# Minibinder variants against an archaeal alanyl-tRNA synthetase domain protein

A phenylalanine, set among leucine, valine and prolines in a loop, marks the site considered here on an archaeal alanyl-tRNA synthetase domain protein. The binder is a 73-residue helical minibinder.

Target sequence: MDVAYPDEMSARAHTALHVVKGAAVRVLGEGARWTAGTFVEGGHGRLTLKFERKPTPDEISRIEEEANRCVERDLRIEVLELERGEAESTFGDLMYDLFPVPADVMILRVVLIRDVDGSIWNVNACNKSHVESTGRVGRITLGDARFRPSRSTLEIPFDVSTTP

Starting binder: GEARDRQEHQIYEILLRPLREYVEHRGAPEEARETYRYLDGLDERGEITRAVRREYYAKILELMKGDDDLFYH

Co-folded model of the target and the binder:
């Protein structure tokens, strides 16, 4: 049995953040579009979104299904380095998480995943390592989502499989 | 503008958790710990007003500026 190397496992989990984010917005709608935090350790991750309620178990199942469909489609992951004004003209605020990138950053590294029909699965300013395509992430399993009413945040934990 | 003002209010409303995790987990400087303790005390007493949120929004972000996971996916 092959053992995943730590650097590769981390790259898979960081890429999974983009995959799960695209899936979550597809299932929950634009109310979930703002990422309020991310965490990755090994093949485990947690995506935190600004959101107004706890998703139903069916919605969590649909997010996992959509995320794994993205993996099955093996979509290319593009990494663009763009002058900030150009990035903003092209993508608007779609590429930002909730907290603004500090104003003195003038070149953005933008990660872009397009679905098979050319539409954007996810686009985000991101300075982490990623695998080359969504198929390289492997199977994604969501854990129990946690909603924090006092902060209006939704935490979606996930794990990537031990082998892609 | 109006969109930015709304974003700033949303950011403050959820920053106490990331600030707590920073303080408890990541070896934050003393000023961050003092700021968290002060705001957590106000929050416990229901004393976080709009004025407090507006005053501390930029300070909280500056205190956590080195935490890339806050600003980048």
């Amino acid at each position: 049995m092959d053992v995943a190397y730590p650097d590769e496992m981390s790259a898979r989990a960081h890429t999974a953040l983009h995959v799960v984010k695209g899936a979550a917005v597809r299932v929950l709608g634009e109310g979930a579009r703002w990422t309020a935090g991310t965490f990755v350790e090994g093949g485990h991750g947690r995506l935190t979104l600004k959101f107004e309620r706890k998703p139903t178990p069916d919605e969590i199942s649909r997010i996992e299904e959509e995320a794994n469909r993205c993996v099955e489609r093996d979509l290319r992951i593009e990494v663009l380095e763009l002058e900030r004004g150009e990035a903003e003209s092209t993508f608007g605020d779609l590429m930002y998480d909730l907290f603004p990138v500090p104003a003195d950053v003038m070149i953005l590294r933008v990660v872009l995943i397009r679905d098979v029909d050319g539409s954007i699965w996810n686009v985000n300013a991101c300075n982490k390592s990623h695998v080359e395509s969504t198929g390289r992430v492997g199977r994604i399993t969501l854990g129990d989502a946690r909603f924090r009413p006092s902060r209006s945040t939704l935490e979606i934990p996930f794990d990537v499989s031990t082998t892609p | 503008g109006e969109a930015r003002d709304r974003q700033e209010h949303q950011i403050y409303e959820i920053l106490l958790r990331p600030l707590r995790e920073y303080v408890e987990h990541r070896g934050a400087p003393e000023e961050a710990r003092e700021t968290y303790r002060y705001l957590d005390g106000l929050d416990e007493r229901g004393e976080i007003t709009r004025a407090v949120r507006r005053e501390y929004y930029a300070k909280i972000l500056e205190l956590m500026k080195g935490d890339d996971d806050l600003f980048y996916h």

All structures and binding outcomes are computed from models of the interface, and none is measured. Each variant is compared with its parent, the best design up to that point, and mutations always refer to the binder.

## 1. K65E

K65 lies in helix 3 of the starting binder, which has no reliable placement on the target. Reversing its charge is expected to hurt. The variant cannot be placed either, so contacts offer no explanation, and lysine stays.

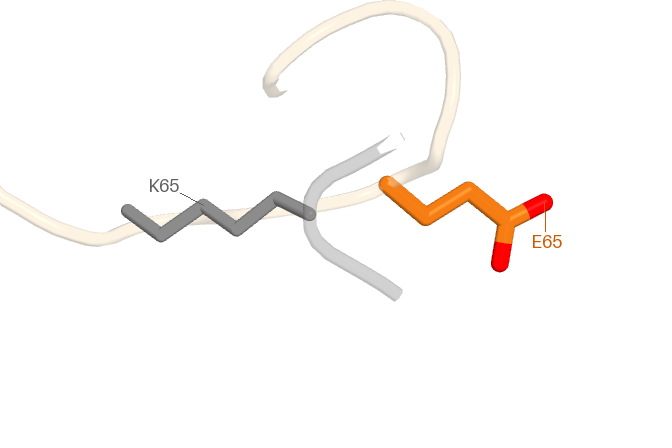
K65E, with the old binder laid onto the new pose, the old side chain gray and the new one orange; target residues, blue in close-ups, are too distant to draw. These views use one predicted model apiece and draw its polar contacts as dashes; the description keeps to bonds found in a majority of the models.

## 2. P18K

Lysine replaces P18 in helix 1, whose contacts in the parent are undefined. The predicted gain is large, and this variant becomes the parent. The binder now has a defined pose, yet K18 only grazes target A36 and G37. The benefit probably comes mostly from removing proline, which cannot donate a helical backbone hydrogen bond.

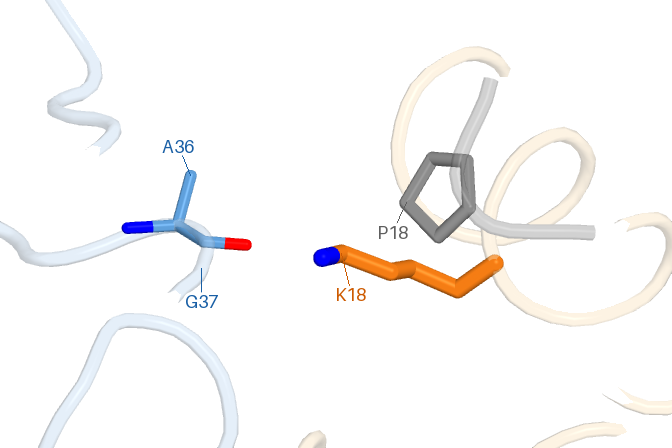
P18K with target A36 and G37.

## 3. L15V

Binder L15, in helix 1, rests against target F99, the loop phenylalanine. Shortening it to valine gives a large predicted loss. Valine still meets F99, but binder I14 loses contact with target L98. A shorter, β-branched side chain may suit the helix poorly and disturb neighbouring packing.

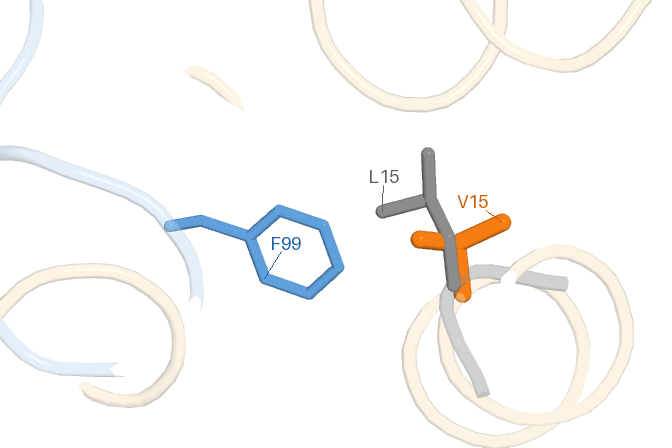
L15V with target F99.

## 4. L15G

Glycine removes the same leucine side chain from its place against target F99. This is expected to hurt greatly, and leucine is retained. No dependable pose remains, plausibly because glycine both sacrifices hydrophobic contact and loosens the helix.

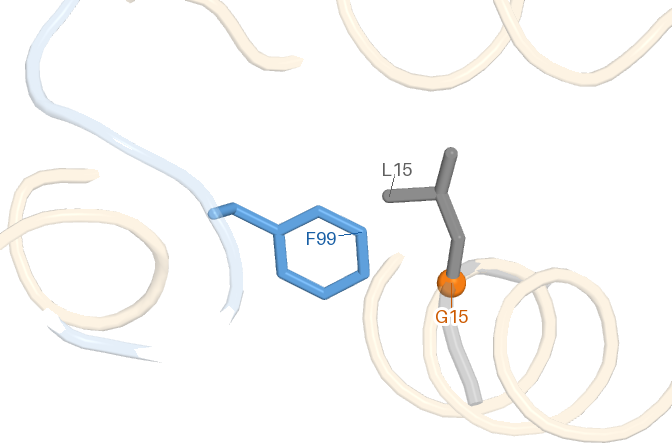
L15G with target F99.

## 5. F71M

F71, in the binder's C-terminal loop, lies against target F99, V101 and P102. Methionine here brings a large predicted loss and leaves the binder's placement uncertain. Although hydrophobic, a flexible chain probably cannot replace a flat ring on this surface.

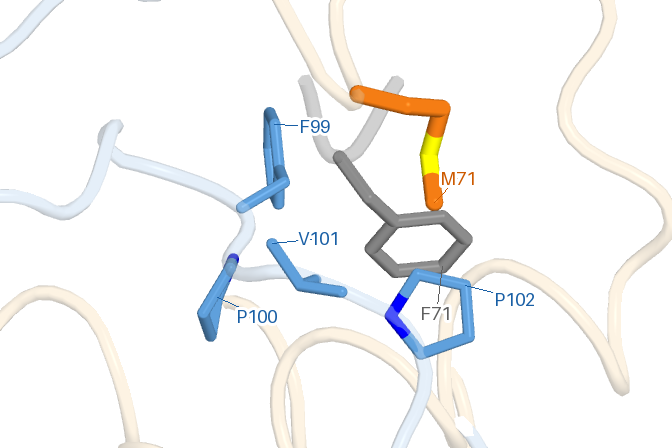
F71M with target F99, P100, V101 and P102.

## 6. H73Q

Glutamine replaces the binder's last residue, H73, which nestles among target L17, H18, K21, T35, T38 and N124. The histidine side chain hydrogen-bonds to target D97, and its backbone to target T38, D97 and the A125 backbone. The mutation is expected to hurt severely. The complex becomes ill-defined, suggesting that polarity without the imidazole shape is insufficient.

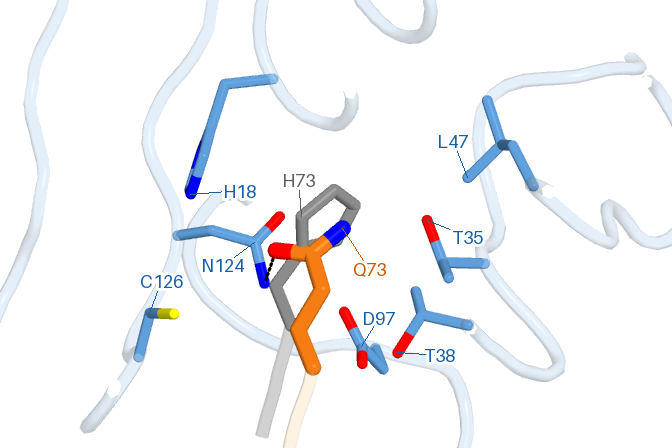
H73Q with target H18, T35, T38, L47, D97, N124 and C126.

## 7. D68L

D68, in the binder's terminal loop, touches and hydrogen-bonds to target N127. Leucine in its place is expected to help, and is carried forward. L68 lies against target P102 and V105, while binder D69 takes over the bond to N127 and binder K18 reaches target F99. The added hydrophobic packing apparently outweighs what is lost: binder L70 leaves F99, and H73 gives up target L17 and its backbone bond to target D97.

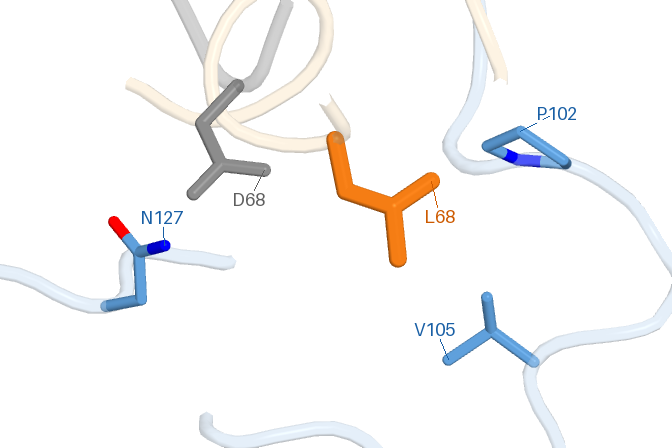
D68L with target P102, V105 and N127.

## 8. Y12F and R17D

Both mutations fall in helix 1, where Y12 has no persistent target contact and R17 presses against the similarly charged target R151. The pair gives a predicted gain, and both enter the parent. F12 also lacks a steady partner, whereas D17 forms salt bridges with target R148 and R151. Binder R20 now sits near R151, and binder I11 leaves target K50. Turning repulsion into attraction is the likely benefit, although neither mutation is tested alone.

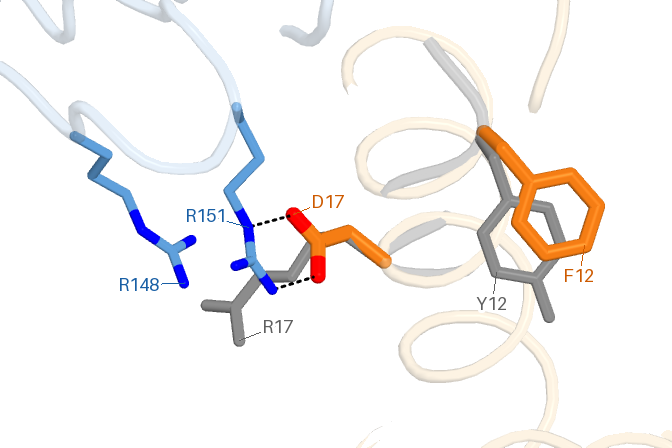
R17D and Y12F with target R148 and R151.

## 9. F71R and H73Y

Arginine replaces binder F71 on the target's F99 loop, and tyrosine replaces binder H73 in the pocket around target T35 and D97. A large predicted loss follows, with no trustworthy pose. Charge on a hydrophobic patch, an oversized ring in the pocket, or both could be responsible.

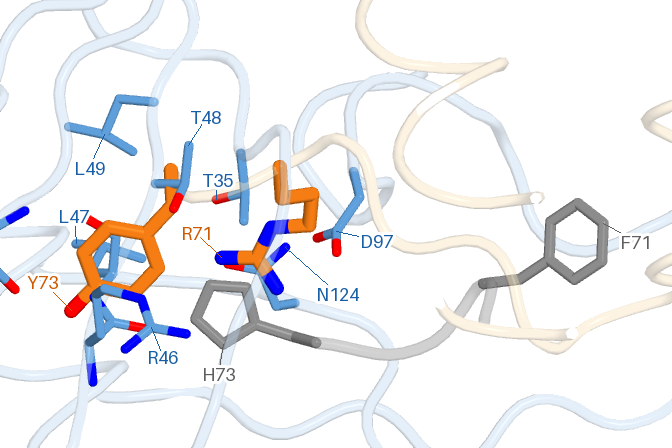
H73Y and F71R laid onto the parent's pose, with target residues including T35, L47, D97 and N124.

## 10. E13L

E13, in binder helix 1, only brushes target R151. With leucine there, predicted binding is essentially unchanged, and the parent stands. L13 sits against target S150 and R151, but added contact with these polar residues seems to be worth little.

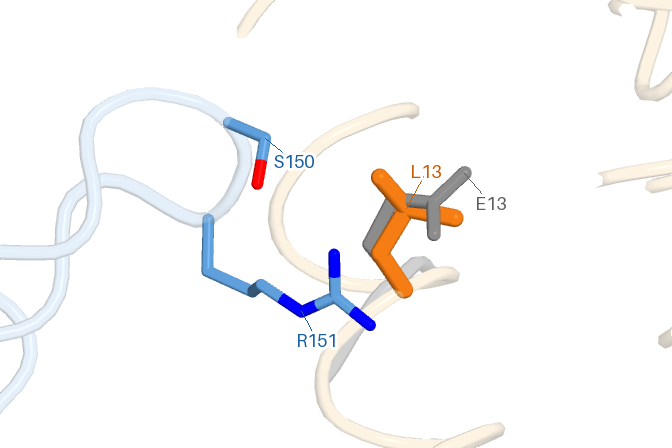
E13L with target S150 and R151.

## 11. I14L and F71K

Binder I14, in helix 1, is surrounded by target A36, K50, L98, F99, R151 and T153, while binder F71 covers the target's hydrophobic loop. Changing them to leucine and lysine is expected to hurt badly. The binder no longer docks convincingly. Altered branching at 14 may fit poorly, but losing the ring at 71 could suffice, as F71M suggests.

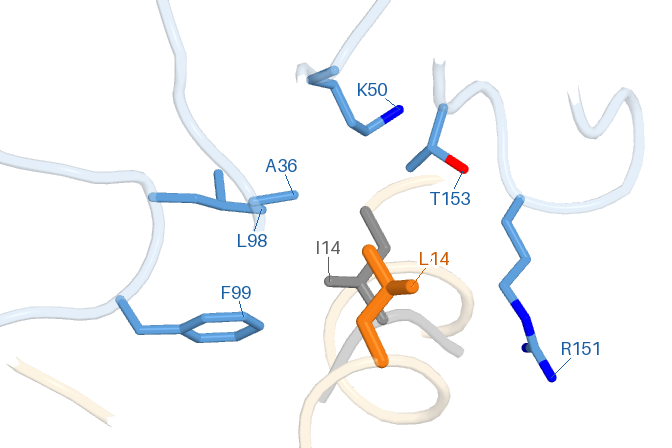
I14L with target A36, K50, L98, F99, R151 and T153.

## 12. L15T

Threonine takes the place of binder L15 against target F99. The result is a predicted loss. T15 scarcely reaches F99, and other contacts disappear: binder K18 with the target A36 backbone, binder K65 with target D104, and binder F71 with target V101. As with valine and glycine, the position seems to miss leucine's hydrophobic reach and helical preference.

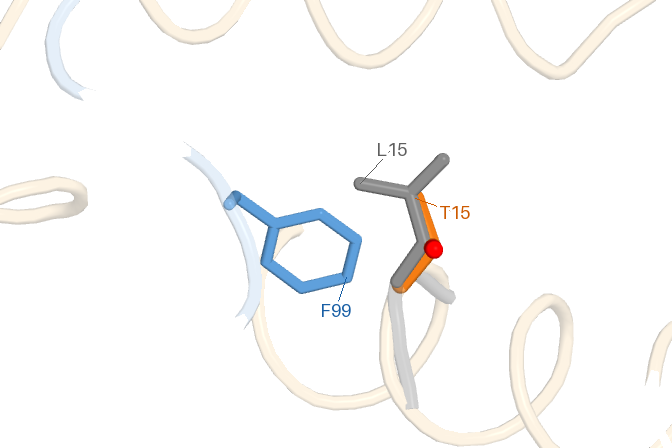
L15T with target F99.

## 13. I14R

Binder I14, seated between the target's L98–F99 segment and its strand residues A36, K50 and T153, becomes arginine. The predicted loss is large. No reliable pose emerges, probably because a long, positive side chain fits badly in a confined space flanked by target K50 and R151.

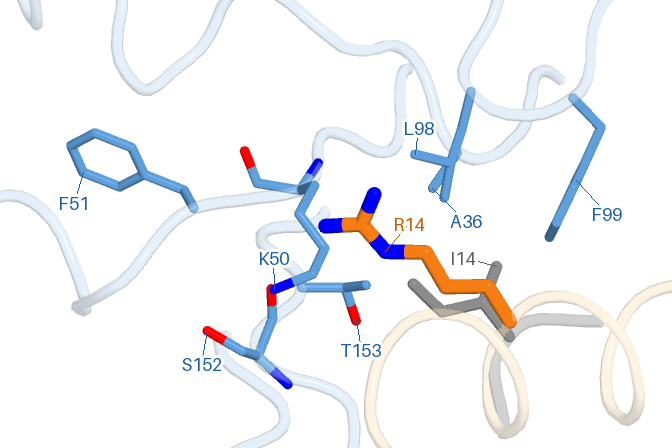
I14R laid onto the parent's pose, with target A36, K50, F51, L98, F99, S152 and T153.

## 14. K18E

In the current parent, K18 hydrogen-bonds to the backbone of target A36 and leans on target F99. Glutamate here is expected to hurt. E18 only skims A36, and binder Q10, I14 and L68 lose target S152, A36 and P102, respectively. New contacts, including a salt bridge from binder E13 to target R151, do not compensate. Lysine thus seems to offer more than the absence of proline, probably through its length and hydrogen-bond donor.

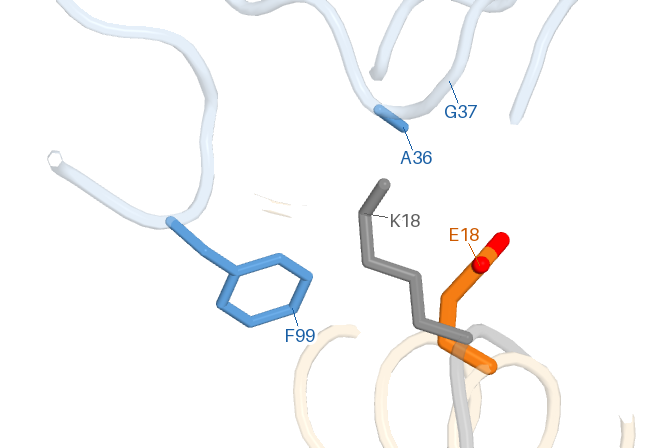
K18E with target A36, G37 and F99.

## 15. Q10M and R20Q

In binder helix 1, Q10 hydrogen-bonds to target K50 and touches target R151 and S152, while R20 lies near the positive charge of R151. Substituting methionine and glutamine is predicted to be about neutral, and neither is kept. M10 preserves the packing without the hydrogen bond, Q20 has no lasting contact, and binder I11 replaces I14 against K50. Reduced repulsion may offset the lost bond, or both may matter little.

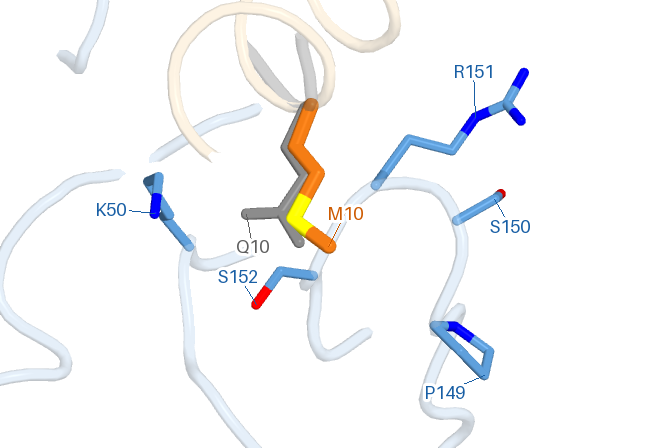
Q10M with target K50, P149, S150, R151 and S152.

## 16. Q10E

Binder Q10, the hydrogen-bond partner of target K50, becomes glutamate. Little change in binding is expected, so glutamine stays. E10 forms a salt bridge with K50 and a hydrogen bond with target S152, and binder E13 pairs with target R151. The cost of stripping water from these charges may cancel their attraction.

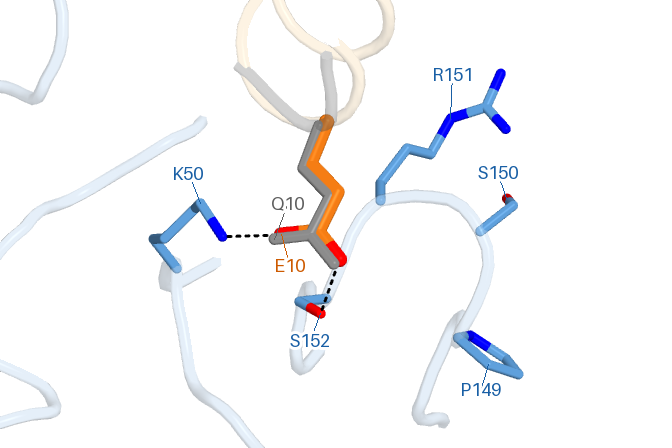
Q10E with target K50, P149, S150, R151 and S152.

## 17. K65I

Binder K65 now rests on target P102 and forms a salt bridge with target D104. Isoleucine at this helix 3 position yields a predicted loss. It keeps the P102 contact but not the salt bridge, which points to a role for positive charge, consistent with K65E.

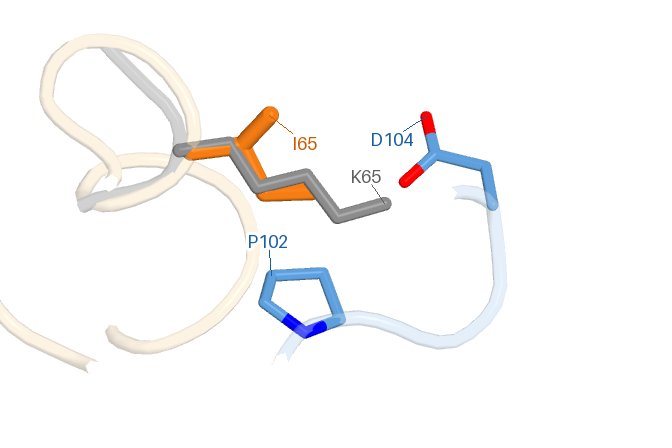
K65I with target P102 and D104.

## 18. H73R

Arginine replaces binder H73, which fills its pocket and hydrogen-bonds to target T35, D97, T38 and A125. This is expected to hurt greatly. R73 makes a salt bridge with D97 and hydrogen bonds to target T35, N124 and K128, but it approaches the positive target K21 and loses the backbone bonds to T38 and A125. Like glutamine, it probably cannot reproduce histidine's fit.

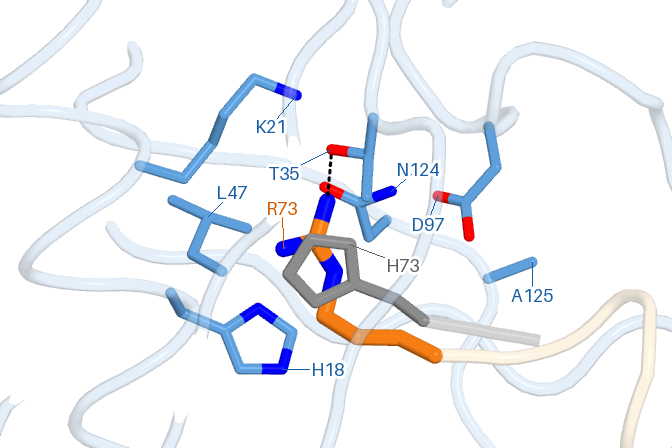
H73R with target H18, K21, T35, L47, D97, N124 and A125.

## 19. F71R and Y72H

In the binder's terminal loop, F71 contacts target F99, V101 and P102, and Y72 contacts target V101, A125, C126 and N127. Changing them to arginine and histidine produces a large predicted loss. The pose is unresolved, plausibly through lost hydrophobic packing, although the share due to Y72H cannot be separated.

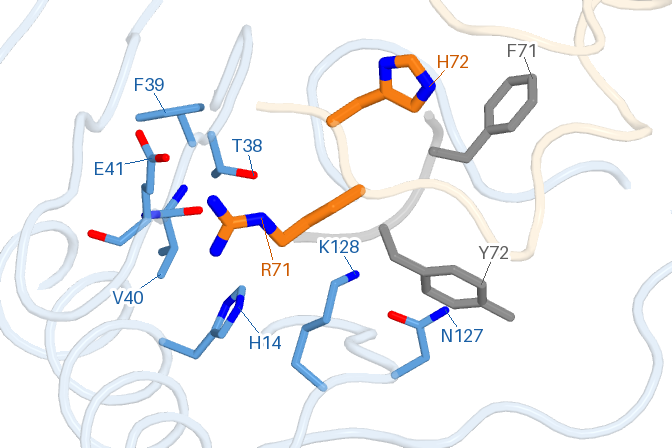
Y72H and F71R laid onto the parent's pose, with target H14, T38, F39, V40, E41, N127 and K128.

## The best design and what the target favors

The best design carries Y12F, R17D, P18K and D68L. Its interface is modelled with confidence, and its predicted gain over the start is large.

Final binder: GEARDRQEHQIFEILLDKLREYVEHRGAPEEARETYRYLDGLDERGEITRAVRREYYAKILELMKGDLDLFYH

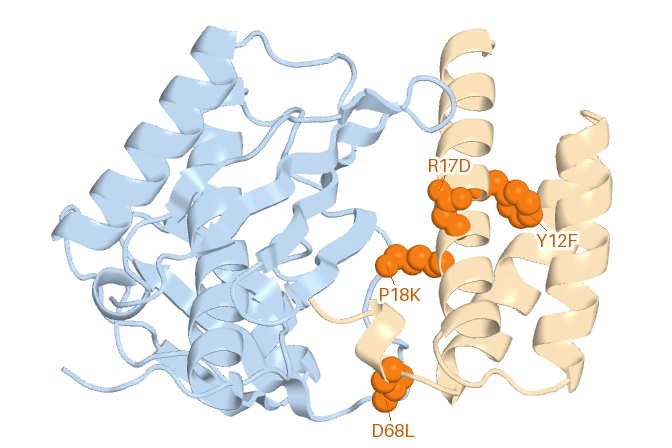
The final complex, with the target pale blue, the binder pale orange and side chains that differ from the start as orange spheres.

The predictions favor a binder that encloses target F99, here with I11, I14, L15 and K18 from helix 1, Y57 and L61 from helix 3, and F71 from the tail. Helix 1 does best with isoleucine at 14, leucine at 15 and lysine at 18. In the tail, the preferred side chains are leucine at 68 against target P102 and V105, phenylalanine at 71, and histidine at 73 in the pocket by target T35 and D97. Binder Y72 packs alongside, though its contribution is not isolated.

Around this core, the models favor complementary charge: lysine at binder position 65 facing target D104, and probably aspartate at 17 facing target R148 and R151. Extra contacts from binder positions 10 and 13 bring no clear predicted gain. The changes they disfavor are proline or glutamate at 18, short side chains at 15, arginine at 14, loss of the positive charge at 65, and replacement of the rings at 71 and 73.